Target, the signal recognition particle 19 kDa protein from a Thermoproteota archaeon, possibly one domain of it: MKEKSIILYPVYFNSKCPRSKGRRVSKSRAVKNPTVDEIYKAVRALGLNCTIEKDKHHPARWFEREGRVVVSTTLKKTQLIKEVAKKLQSIRGGK
Binder, a nanobody, as it stands at the start: QVKLQESGGGLVQPGGSLRLSCASSVPIDSFLYEGWYRQAPGKQRELVAGINFDDKLGYADSVKGRFTISRDDAKNTVFLQMNSLTTEDTAVYYCNAVRFTGDGLQNYWGQGTQVTVSS

The two are predicted to dock like this:
């Protein structure tokens, strides 16, 4: 049993981002302009530990590169992305 | 392999203009971000201008209103139009691009082009 650090970028889940530019879920399972804070909340709702890392290489703030979430888990990356996408939609669209 | 090649630098008098070009060996619509950075002697590299994947533009305060970033997808080229240049704009200008690959976020840099603003 081993935990690995898996990196999640907001573009993985962004309905405005084409798959060719980094979206990793179908558009119907994505949300508009997700934030690192929302991804953090989704990961925590899955019972997983994670941290937010800000992009230190500029120009993240005014190019809207918001950083990333680093998750400690035994899950495969593809499964983690799927579960986080479900939680993001629940957080956003509980309605 | 992604290659970025800057051109258009040179010597110009204060108040003058230059247009920098960054040619890409791959389609630029594959990038998340494209931008220009600069580094003056003895200083750290700083962001000048950039384009997000949704075409939102950003500029450093020191160049806002004087510089314009643009791109031409058909030519695989990103441009930086620099007007009203001052000696404080003297630097090596670097083209930057970012995209996702199977290995994650990849950062690409050109070799730089010198811009010198001097009487």
């Amino acid at each position: 049993m081993k935990e690995k650090s898996i990196i999640l970028y907001p573009v993985y889940f962004n309905s405005k981002c084409p798959r060719s530019k980094g979206r990793r879920v179908s558009k119907s399972r994505a949300v508009k302009n997700p934030t690192v804070d929302e991804i953090y909340k989704a990961v925590r709702a899955l019972g997983l530990n994670c941290t937010i890392e800000k992009d230190k290489h500029h120009p993240a703030r005014w190019f809207e590169r918001e950083g990333r979430v680093v998750v400690s888990t035994t899950l495969k990356k593809t499964q983690l992305i799927k579960e986080v996408a479900k939680k993001l939609q629940s957080i956003r669209g509980g309605k | 392999q992604v290659k970025l090649q800057e051109s258009g630098g040179g010597l110009v008098q204060p108040g003058g203009s230059l247009r920098l070009s960054c040619a890409s060996s791959v389609p630029i619509d594959s990038f998340l971000y494209e931008g220009w950075y600069r580094q003056a002697p003895g200083k750290q590299r700083e962001l000048v201008a950039g384009i997000n994947f949704d075409d939102k533009l950003g500029y450093a305060d020191s160049v806002k209103g004087r510089f314009t970033i643009s791109r031409d997808d058909a030519k695989n080229t990103v441009f930086l139009q620099m007007n009203s240049l001052t000696t404080e704009d003297t630097a090596v200008y670097y083209c930057n691009a970012v995209r996702f690959t199977g290995d994650g976020l990849q950062n690409y840099w050109g070799q730089g082009t010198q811009v010198t603003v001097s009487s």

Binder numbers run sequentially along the chain shown, not by an antibody scheme. Structures and binding outcomes alike are computed from models, not measured, so each effect below is a prediction.

The site on the target mixes greasy and basic surface. Tyr9, Val11 and Tyr12 form one apolar patch, Trp62 and Phe63 another, and Lys16, Lys21, Arg24, Arg65 and Lys77 supply positive charge, with Glu64 and Glu66 as acidic exceptions. In the starting binder, Phe100 of CDR3 lies against Tyr9, Val11 and Tyr12, and Leu105 rests on Tyr9. Leu32 of CDR1 covers Val11 and Lys21, while Tyr33 sits on Phe63. In CDR2, Phe53 lies against Lys16 and Cys17, and Lys56 forms a salt bridge with Glu64. This binder is the first incumbent.

Mutant 1 carries two CDR2 replacements, asparagine 52 to aspartate and glycine 58 to histidine. With them, this binder is predicted to grip the target better. Asn52 rests on the target's Phe63; Asp52 only grazes Trp62. Gly58 makes slight contact with Trp62 and Phe63, whereas His58 lies firmly against Trp62. Probably the larger side chain at 58 gives Trp62 something to rest on, though the pair is not separated. Both replacements are carried forward.

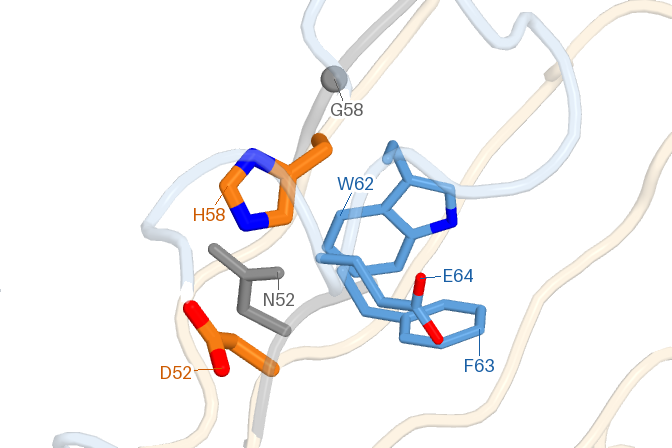
Asparagine 52 to aspartate and glycine 58 to histidine, near the target's Trp62, Phe63 and Glu64; old side chains are gray, new ones orange and target residues blue. Dashes in these pictures mark polar contacts in a single prediction; the discussion ignores those that don't recur across predictions.

Mutant 2 combines tyrosine 33 to phenylalanine, histidine 58 to glycine, glycine 102 to aspartate and asparagine 107 to serine. Per the run, this set appears to compromise predicted binding severely. In the incumbent, Tyr33 rests on Trp62 and Phe63, His58 covers Trp62, the backbone of Gly102 hydrogen-bonds Arg24, and Asn107 lightly meets Phe63. The model cannot place the mutant reliably, so no new contacts can be read. Removing the side chain at 58 may contribute, but four replacements arrive together. The incumbent stays.

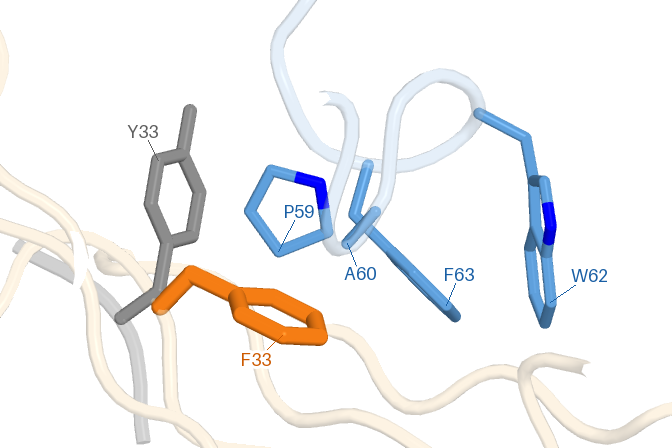
Tyrosine 33 to phenylalanine, with the target's Pro59, Ala60, Trp62 and Phe63.

Mutant 3 takes tyrosine 33 to phenylalanine, glycine 102 to serine and asparagine 107 to glycine. Predicted outcome on record: loss of affinity. Phe33 keeps Trp62 but loses Phe63. Ser102 no longer holds Arg24 through its backbone, and Gly107 has no lasting contact. Nearby, the binder's Asp103 loses its salt bridges with Arg24 and Lys77. Losing those opposite-charge pairs is a likely cost, though no single replacement can be blamed. The incumbent is unchanged.

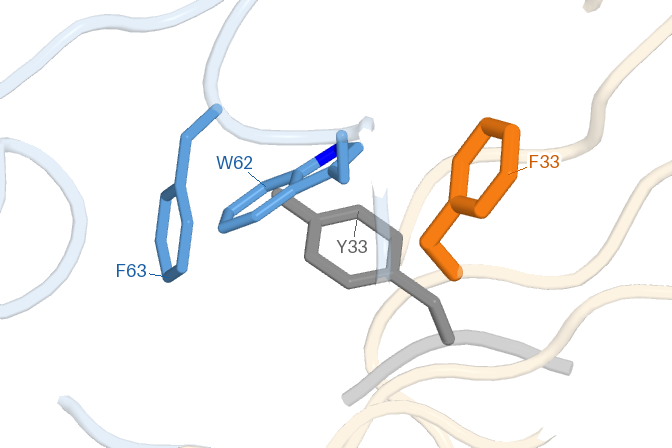
Tyrosine 33 to phenylalanine, with the target's Trp62 and Phe63.

Mutant 4 trades one greasy side chain for another at three places: leucine 32 to methionine, phenylalanine 53 to leucine and phenylalanine 100 to isoleucine. The binder's predicted grip on the target is thereby greatly loosened. The incumbent has Leu32 on Val11 and Lys21, Phe53 on Val11, Lys16 and Cys17, and Phe100 on Tyr9, Val11, Tyr12 and Gly22. The mutant has no dependable predicted placement. Two aromatic rings disappear at once, which may weaken the apolar contact, but the set does not show which loss matters. Nothing is carried forward.

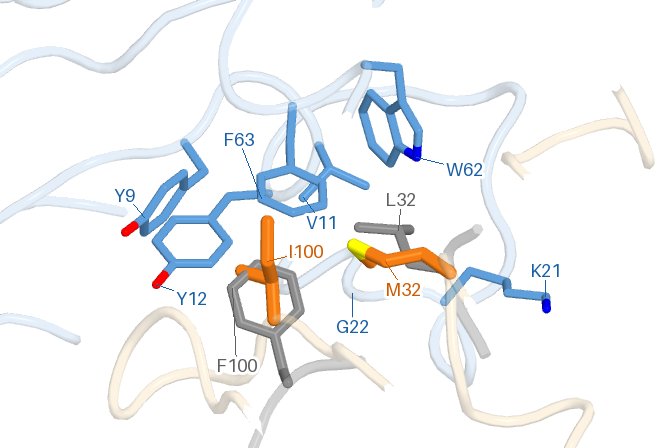
Phenylalanine 100 to isoleucine and leucine 32 to methionine, with the target's Tyr9, Val11, Tyr12, Lys21, Gly22, Trp62 and Phe63.

Mutant 5 has a single replacement in CDR1, serine 30 to methionine. The model suggests that it leaves affinity for the target lower than before. Ser30 only brushes Ser20, and Met30 finds no lasting contact. The larger changes are elsewhere: Phe53 leaves Val11, Asp54 leaves Lys16, and the Gly102 backbone releases Arg24. Those losses fit the decline, but the contacts do not show why methionine causes them. Serine 30 stays.

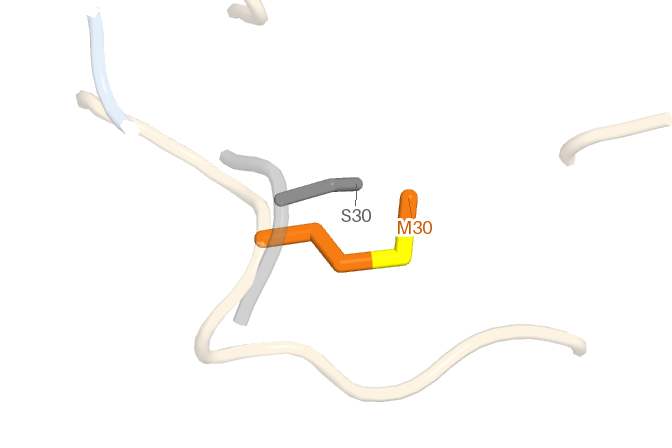
Serine 30 to methionine, with no target residue close enough to be drawn.

Mutant 6 changes one CDR3 residue, asparagine 107 to histidine. With it, this binder is expected to grip the target worse. Asn107 lightly touches Phe63, while His107 turns up beside Ala60 and Arg61, again only in passing. The CDR1 residue Phe31 gains a backbone hydrogen bond to Lys21, but Phe53 leaves Val11. The bulkier ring probably does not settle against Phe63. Asparagine 107 stays.

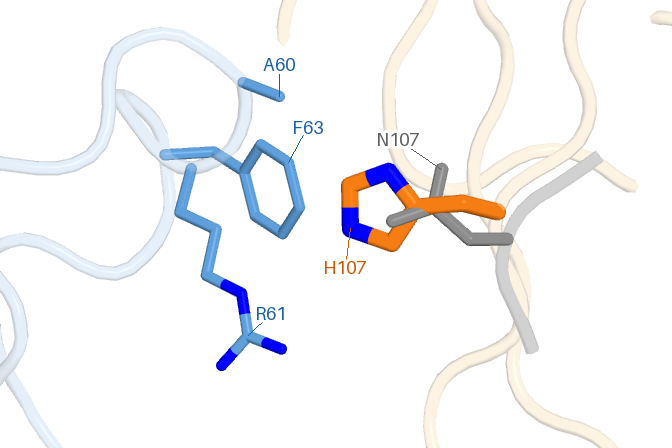
Asparagine 107 to histidine, with the target's Ala60, Arg61 and Phe63.

Mutant 7 tests aspartate 29 to serine in CDR1, alone. Per the run, it appears to compromise predicted binding. Asp29 lies lightly beside Ser20 and Lys21; Ser29 makes a backbone hydrogen bond to Lys21. Asp52 also gains a salt bridge with Arg65, yet Asp54 leaves Lys16. Serine is neutral, so losing a negative charge near Lys21 may outweigh the gains in this background. Aspartate 29 stays.

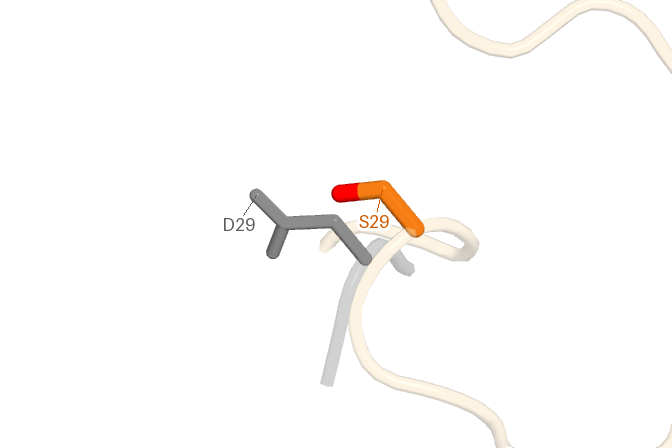
Aspartate 29 to serine, with no target residue close enough to be drawn.

Mutant 8 places a charge in CDR3, leucine 105 to glutamate. Predicted outcome on record: large loss of affinity. Leu105 rests on the ring of Tyr9 in the incumbent, and with Glu105 the model finds no trustworthy arrangement of the complex. An acidic side chain is probably a poor substitute for a greasy one against that aromatic surface. Leucine 105 stays.

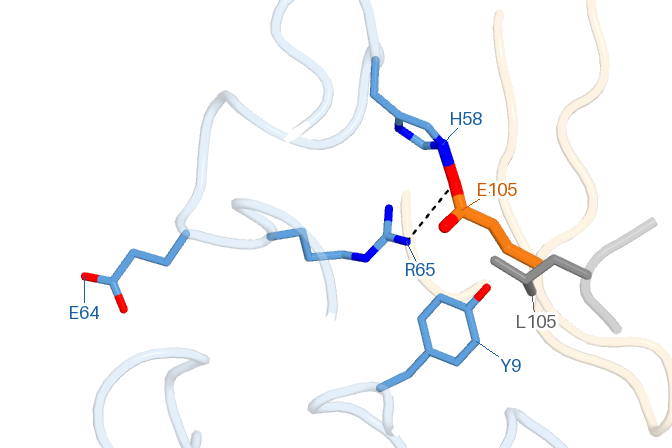
Leucine 105 to glutamate, with the target's Tyr9, His58, Glu64 and Arg65.

Mutant 9 changes glycine 104 to leucine, also in CDR3. The binder's predicted grip on the target is thereby tightened. Neither Gly104 nor Leu104 shows a lasting contact with the target, and no other contact change is recorded. The interface therefore does not explain the gain. Leucine 104 is carried forward.

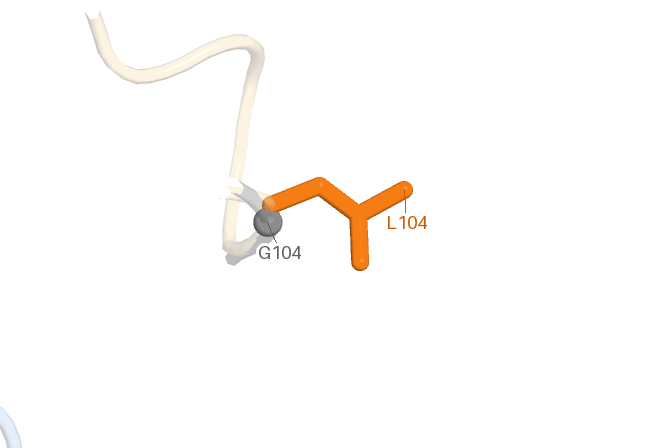
Glycine 104 to leucine, with no target residue close enough to be drawn.

Mutant 10 joins aspartate 29 to serine, serine 30 to isoleucine and phenylalanine 31 to isoleucine in CDR1 with histidine 58 to valine in CDR2. The model suggests that the set leaves affinity for the target higher than before. Ser29 now makes a backbone hydrogen bond to Ser20, and Ile31 makes one to Lys21, where Asp29 and Phe31 had only light contact. Ile30 touches Ser20 and Lys21 as lightly as Ser30 did. Val58 stays against Trp62, and Asp52 joins it there. The added backbone bonds may help offset the cost seen for serine 29 alone, but the credit is shared. All four are carried forward.

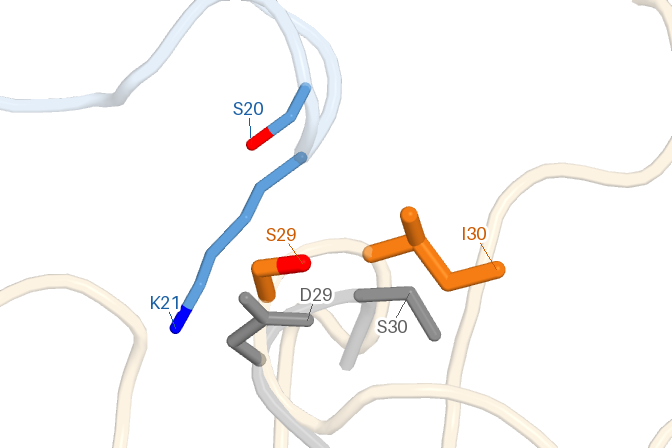
Aspartate 29 to serine and serine 30 to isoleucine, with the target's Ser20 and Lys21.

Mutant 11 combines glycine 50 to tyrosine, isoleucine 51 to valine and leucine 104 to tyrosine. With these, this binder is predicted to grip the target about the same. Tyr50 lies on Trp62, which Gly50 only grazed, while Val51 loses the slight touch Ile51 had. Tyr104 rests on Ile7, where Leu104 brushed Ile7, Tyr9 and Arg68. Trp109 also reaches Ala60, but Asp52 and Val58 both leave Trp62. New contacts probably just replace old ones. The incumbent stays.

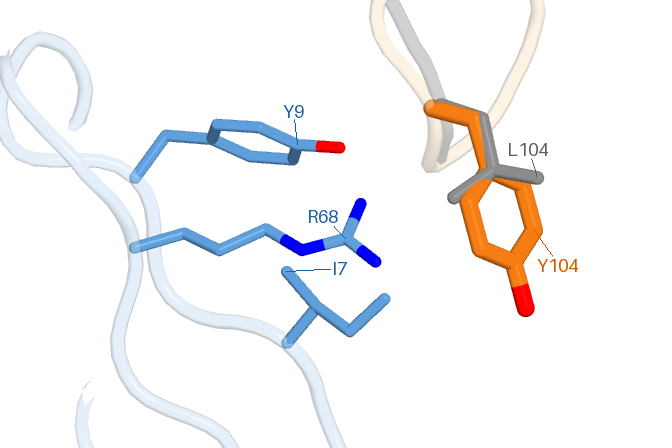
Leucine 104 to tyrosine, with the target's Ile7, Tyr9 and Arg68.

Mutant 12 swaps a greasy CDR1 side chain for a polar one, isoleucine 30 to glutamine. Per the run, it appears to be neutral for predicted binding. Ile30 and Gln30 touch Ser20 and Lys21 equally lightly, and Tyr37 loses a hydrogen bond to Trp62. With so little contact at 30, side-chain polarity probably matters little there. Isoleucine 30 stays.

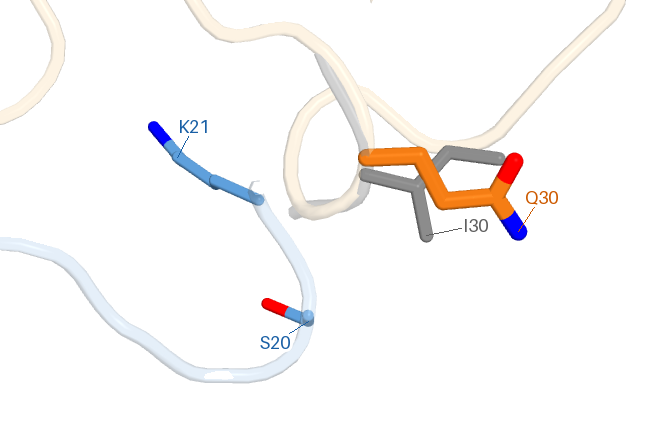
Isoleucine 30 to glutamine, with the target's Ser20 and Lys21.

Mutant 13 brings together glutamate 34 to asparagine, phenylalanine 100 to isoleucine and asparagine 107 to alanine. Predicted outcome on record: gain of affinity. Asn34 grazes Trp62 just as Glu34 did. Ile100 keeps Tyr9 and Tyr12 but gives up Val11 and Gly22. Ala107 remains against Phe63, where a small apolar side chain is a plausible match. Tyr37 loses its hydrogen bond to Trp62, and Asp52 leaves that residue too, so the contact changes alone do not account for the gain. All three are carried forward.

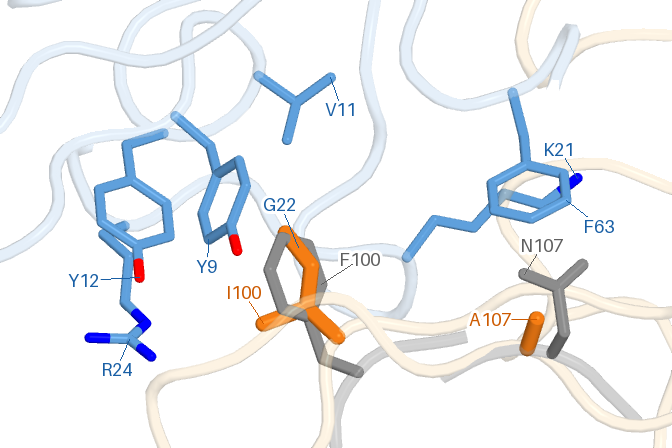
Phenylalanine 100 to isoleucine and asparagine 107 to alanine, with the target's Tyr9, Val11, Tyr12, Lys21, Gly22, Arg24 and Phe63.

Mutant 14 makes a subtle change, leucine 105 to isoleucine. The binder's predicted grip on the target is thereby loosened. Leu105 rests on Tyr9 and Phe63 and hydrogen-bonds Tyr9 through its backbone. Ile105 keeps only the contact with Tyr9's surface. Greasiness is preserved, so the different side-chain shape probably costs the rest. Leucine 105 stays.

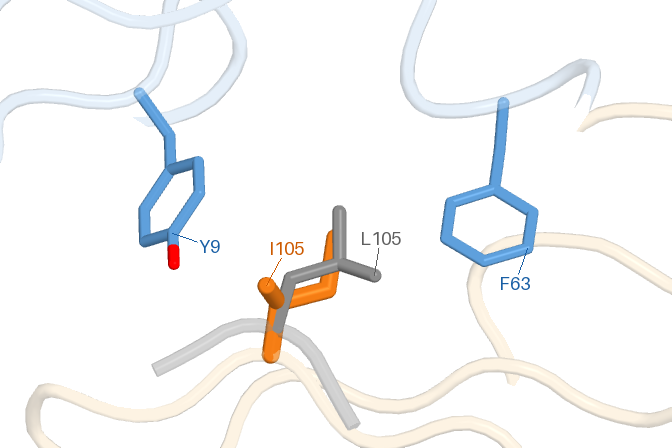
Leucine 105 to isoleucine, with the target's Tyr9 and Phe63.

Mutant 15 enlarges a CDR3 side chain, alanine 107 to isoleucine. The model suggests that it leaves affinity for the target lower than before. Both residues lie against Phe63, and Tyr37 even regains a hydrogen bond to Trp62. The contacts do not explain the decline; the extra bulk may fit poorly. Alanine 107 stays.

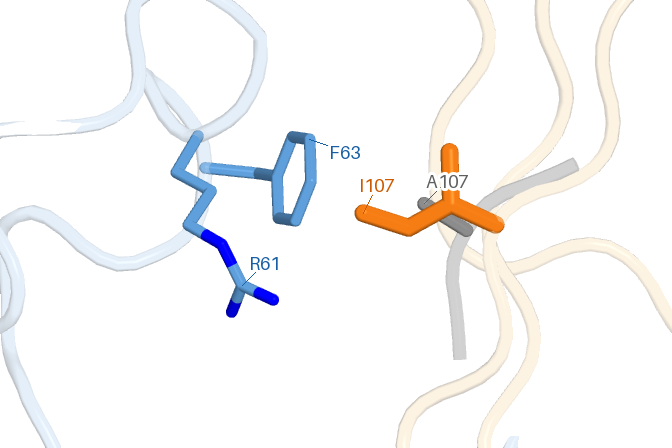
Alanine 107 to isoleucine, with the target's Arg61 and Phe63.

Mutant 16 changes valine 98 to isoleucine in CDR3. With it, this binder is predicted to grip the target worse. Val98 rests on Phe63, whereas Ile98 lies against His58 and Ala60. Tyr33 loses both its contact with Trp62 and its hydrogen bond to Glu66. Tyr37 and Trp109 pick up Pro59, but Tyr37 leaves Ala60. The slightly larger side chain probably disturbs the fit around Phe63. Valine 98 stays.

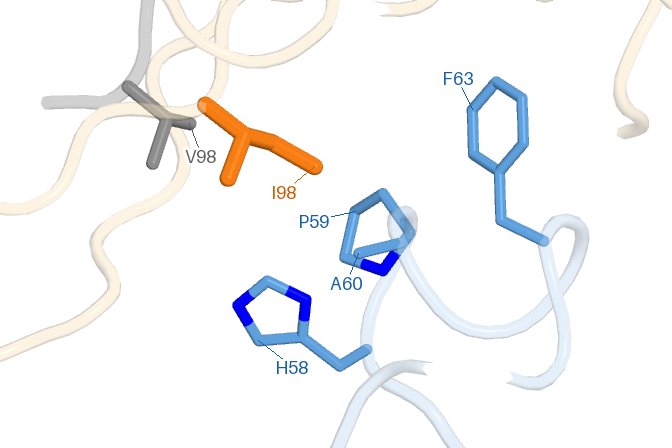
Valine 98 to isoleucine, with the target's His58, Pro59, Ala60 and Phe63.

Mutant 17 combines isoleucine 30 to leucine, leucine 32 to isoleucine, glycine 50 to leucine and isoleucine 100 to phenylalanine. Per the run, the set appears to compromise predicted binding. Leu30 settles on Ser20, Leu50 on Trp62, and Phe100 regains Val11 and Gly22 alongside Tyr9 and Tyr12. Ile32 keeps Lys21 but loses Val11. Added greasy contact evidently does not ensure a better prediction, and the contacts do not say which replacement hurts. The incumbent stays.

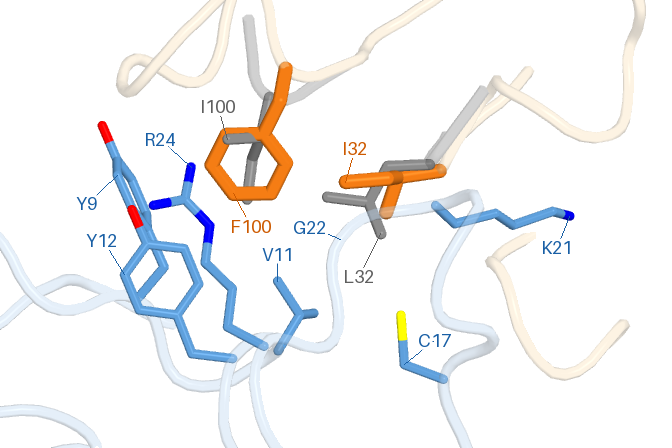
Isoleucine 100 to phenylalanine and leucine 32 to isoleucine, with the target's Tyr9, Val11, Tyr12, Cys17, Lys21, Gly22 and Arg24.

Mutant 18 takes tyrosine 33 to phenylalanine, valine 58 to glycine and valine 98 to isoleucine. Predicted outcome on record: loss of affinity. Phe33 keeps Phe63 and meets Pro59, but loses Trp62 and the hydrogen bond to Glu66, which phenylalanine has no hydroxyl to replace. Gly58 only skims Trp62, and Ile98 moves from Phe63 to His58. The whole binder shifts: Asp52 gains a salt bridge with Arg65, while Phe53 leaves Val11 and Asn14. The lost polar and apolar contacts plausibly contribute together. The incumbent stays.

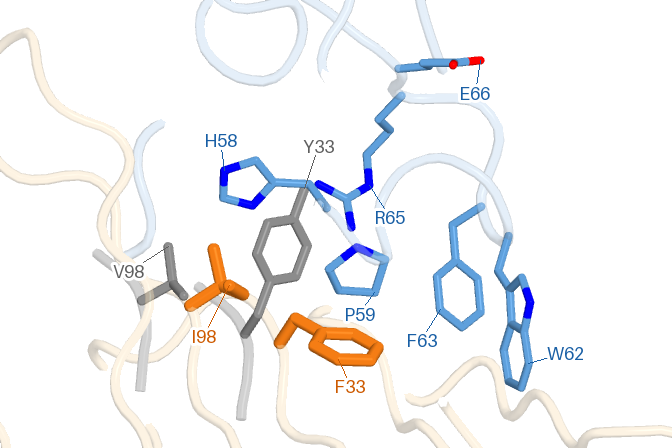
Tyrosine 33 to phenylalanine and valine 98 to isoleucine, with the target's His58, Pro59, Trp62, Phe63, Arg65 and Glu66.

The best design overall is mutant 13, predicted to bind far better than the starting binder: QVKLQESGGGLVQPGGSLRLSCASSVPISIILYNGWYRQAPGKQRELVAGIDFDDKLVYADSVKGRFTISRDDAKNTVFLQMNSLTTEDTAVYYCNAVRITGDLLQAYWGQGTQVTVSS

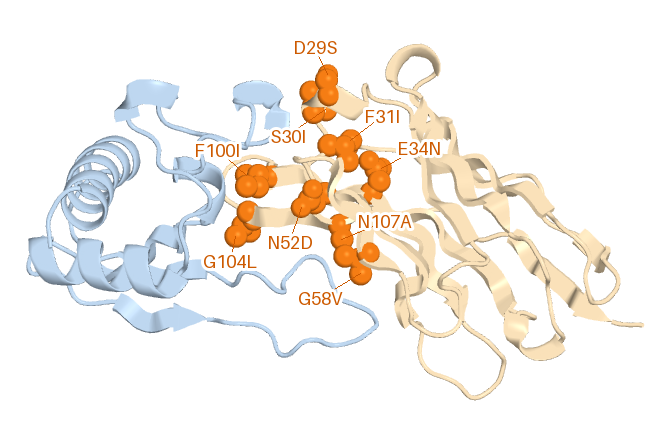
The whole final complex, with the target pale blue, the binder pale orange and the side chains that differ from the start shown as orange spheres.

What this target wants, as far as the predictions favor anything, is a greasy core with polar anchors around it. Leucine suits 105, against Tyr9 and Phe63; glutamate and isoleucine both fare worse there when tried alone. Valine suits 98 and alanine suits 107, both against Phe63, and enlarging either to isoleucine lowers predicted affinity. At 58, a side chain that covers Trp62 looks useful: histidine and valine both appear in improved sets, and glycine returns only in weaker ones.

Other positions carry more doubt. Tyrosine 33 bridges Trp62, Phe63 and Glu66, and every set that replaces it with phenylalanine does worse, though never in isolation. Leucine 32 and phenylalanine 53 look worth keeping on the same limited evidence. At 100, isoleucine belongs to the best design but also to a failed set, so its value seems to depend on its neighbors. Leucine at 104 helps without a contact to explain it, and position 30 tolerates isoleucine or glutamine, but not methionine in the earlier background.

Around the core, basic residues reward acidic partners and backbone bonds. Asp103 pairs with Arg24 and Lys77, Asp54 sits on Lys16, and the backbones of residues 29, 31 and 102 hold Ser20, Lys21 and Arg24. The predictions advise against putting a charge at 105, adding bulk beside Phe63, or counting extra contacts as proof of a better binder.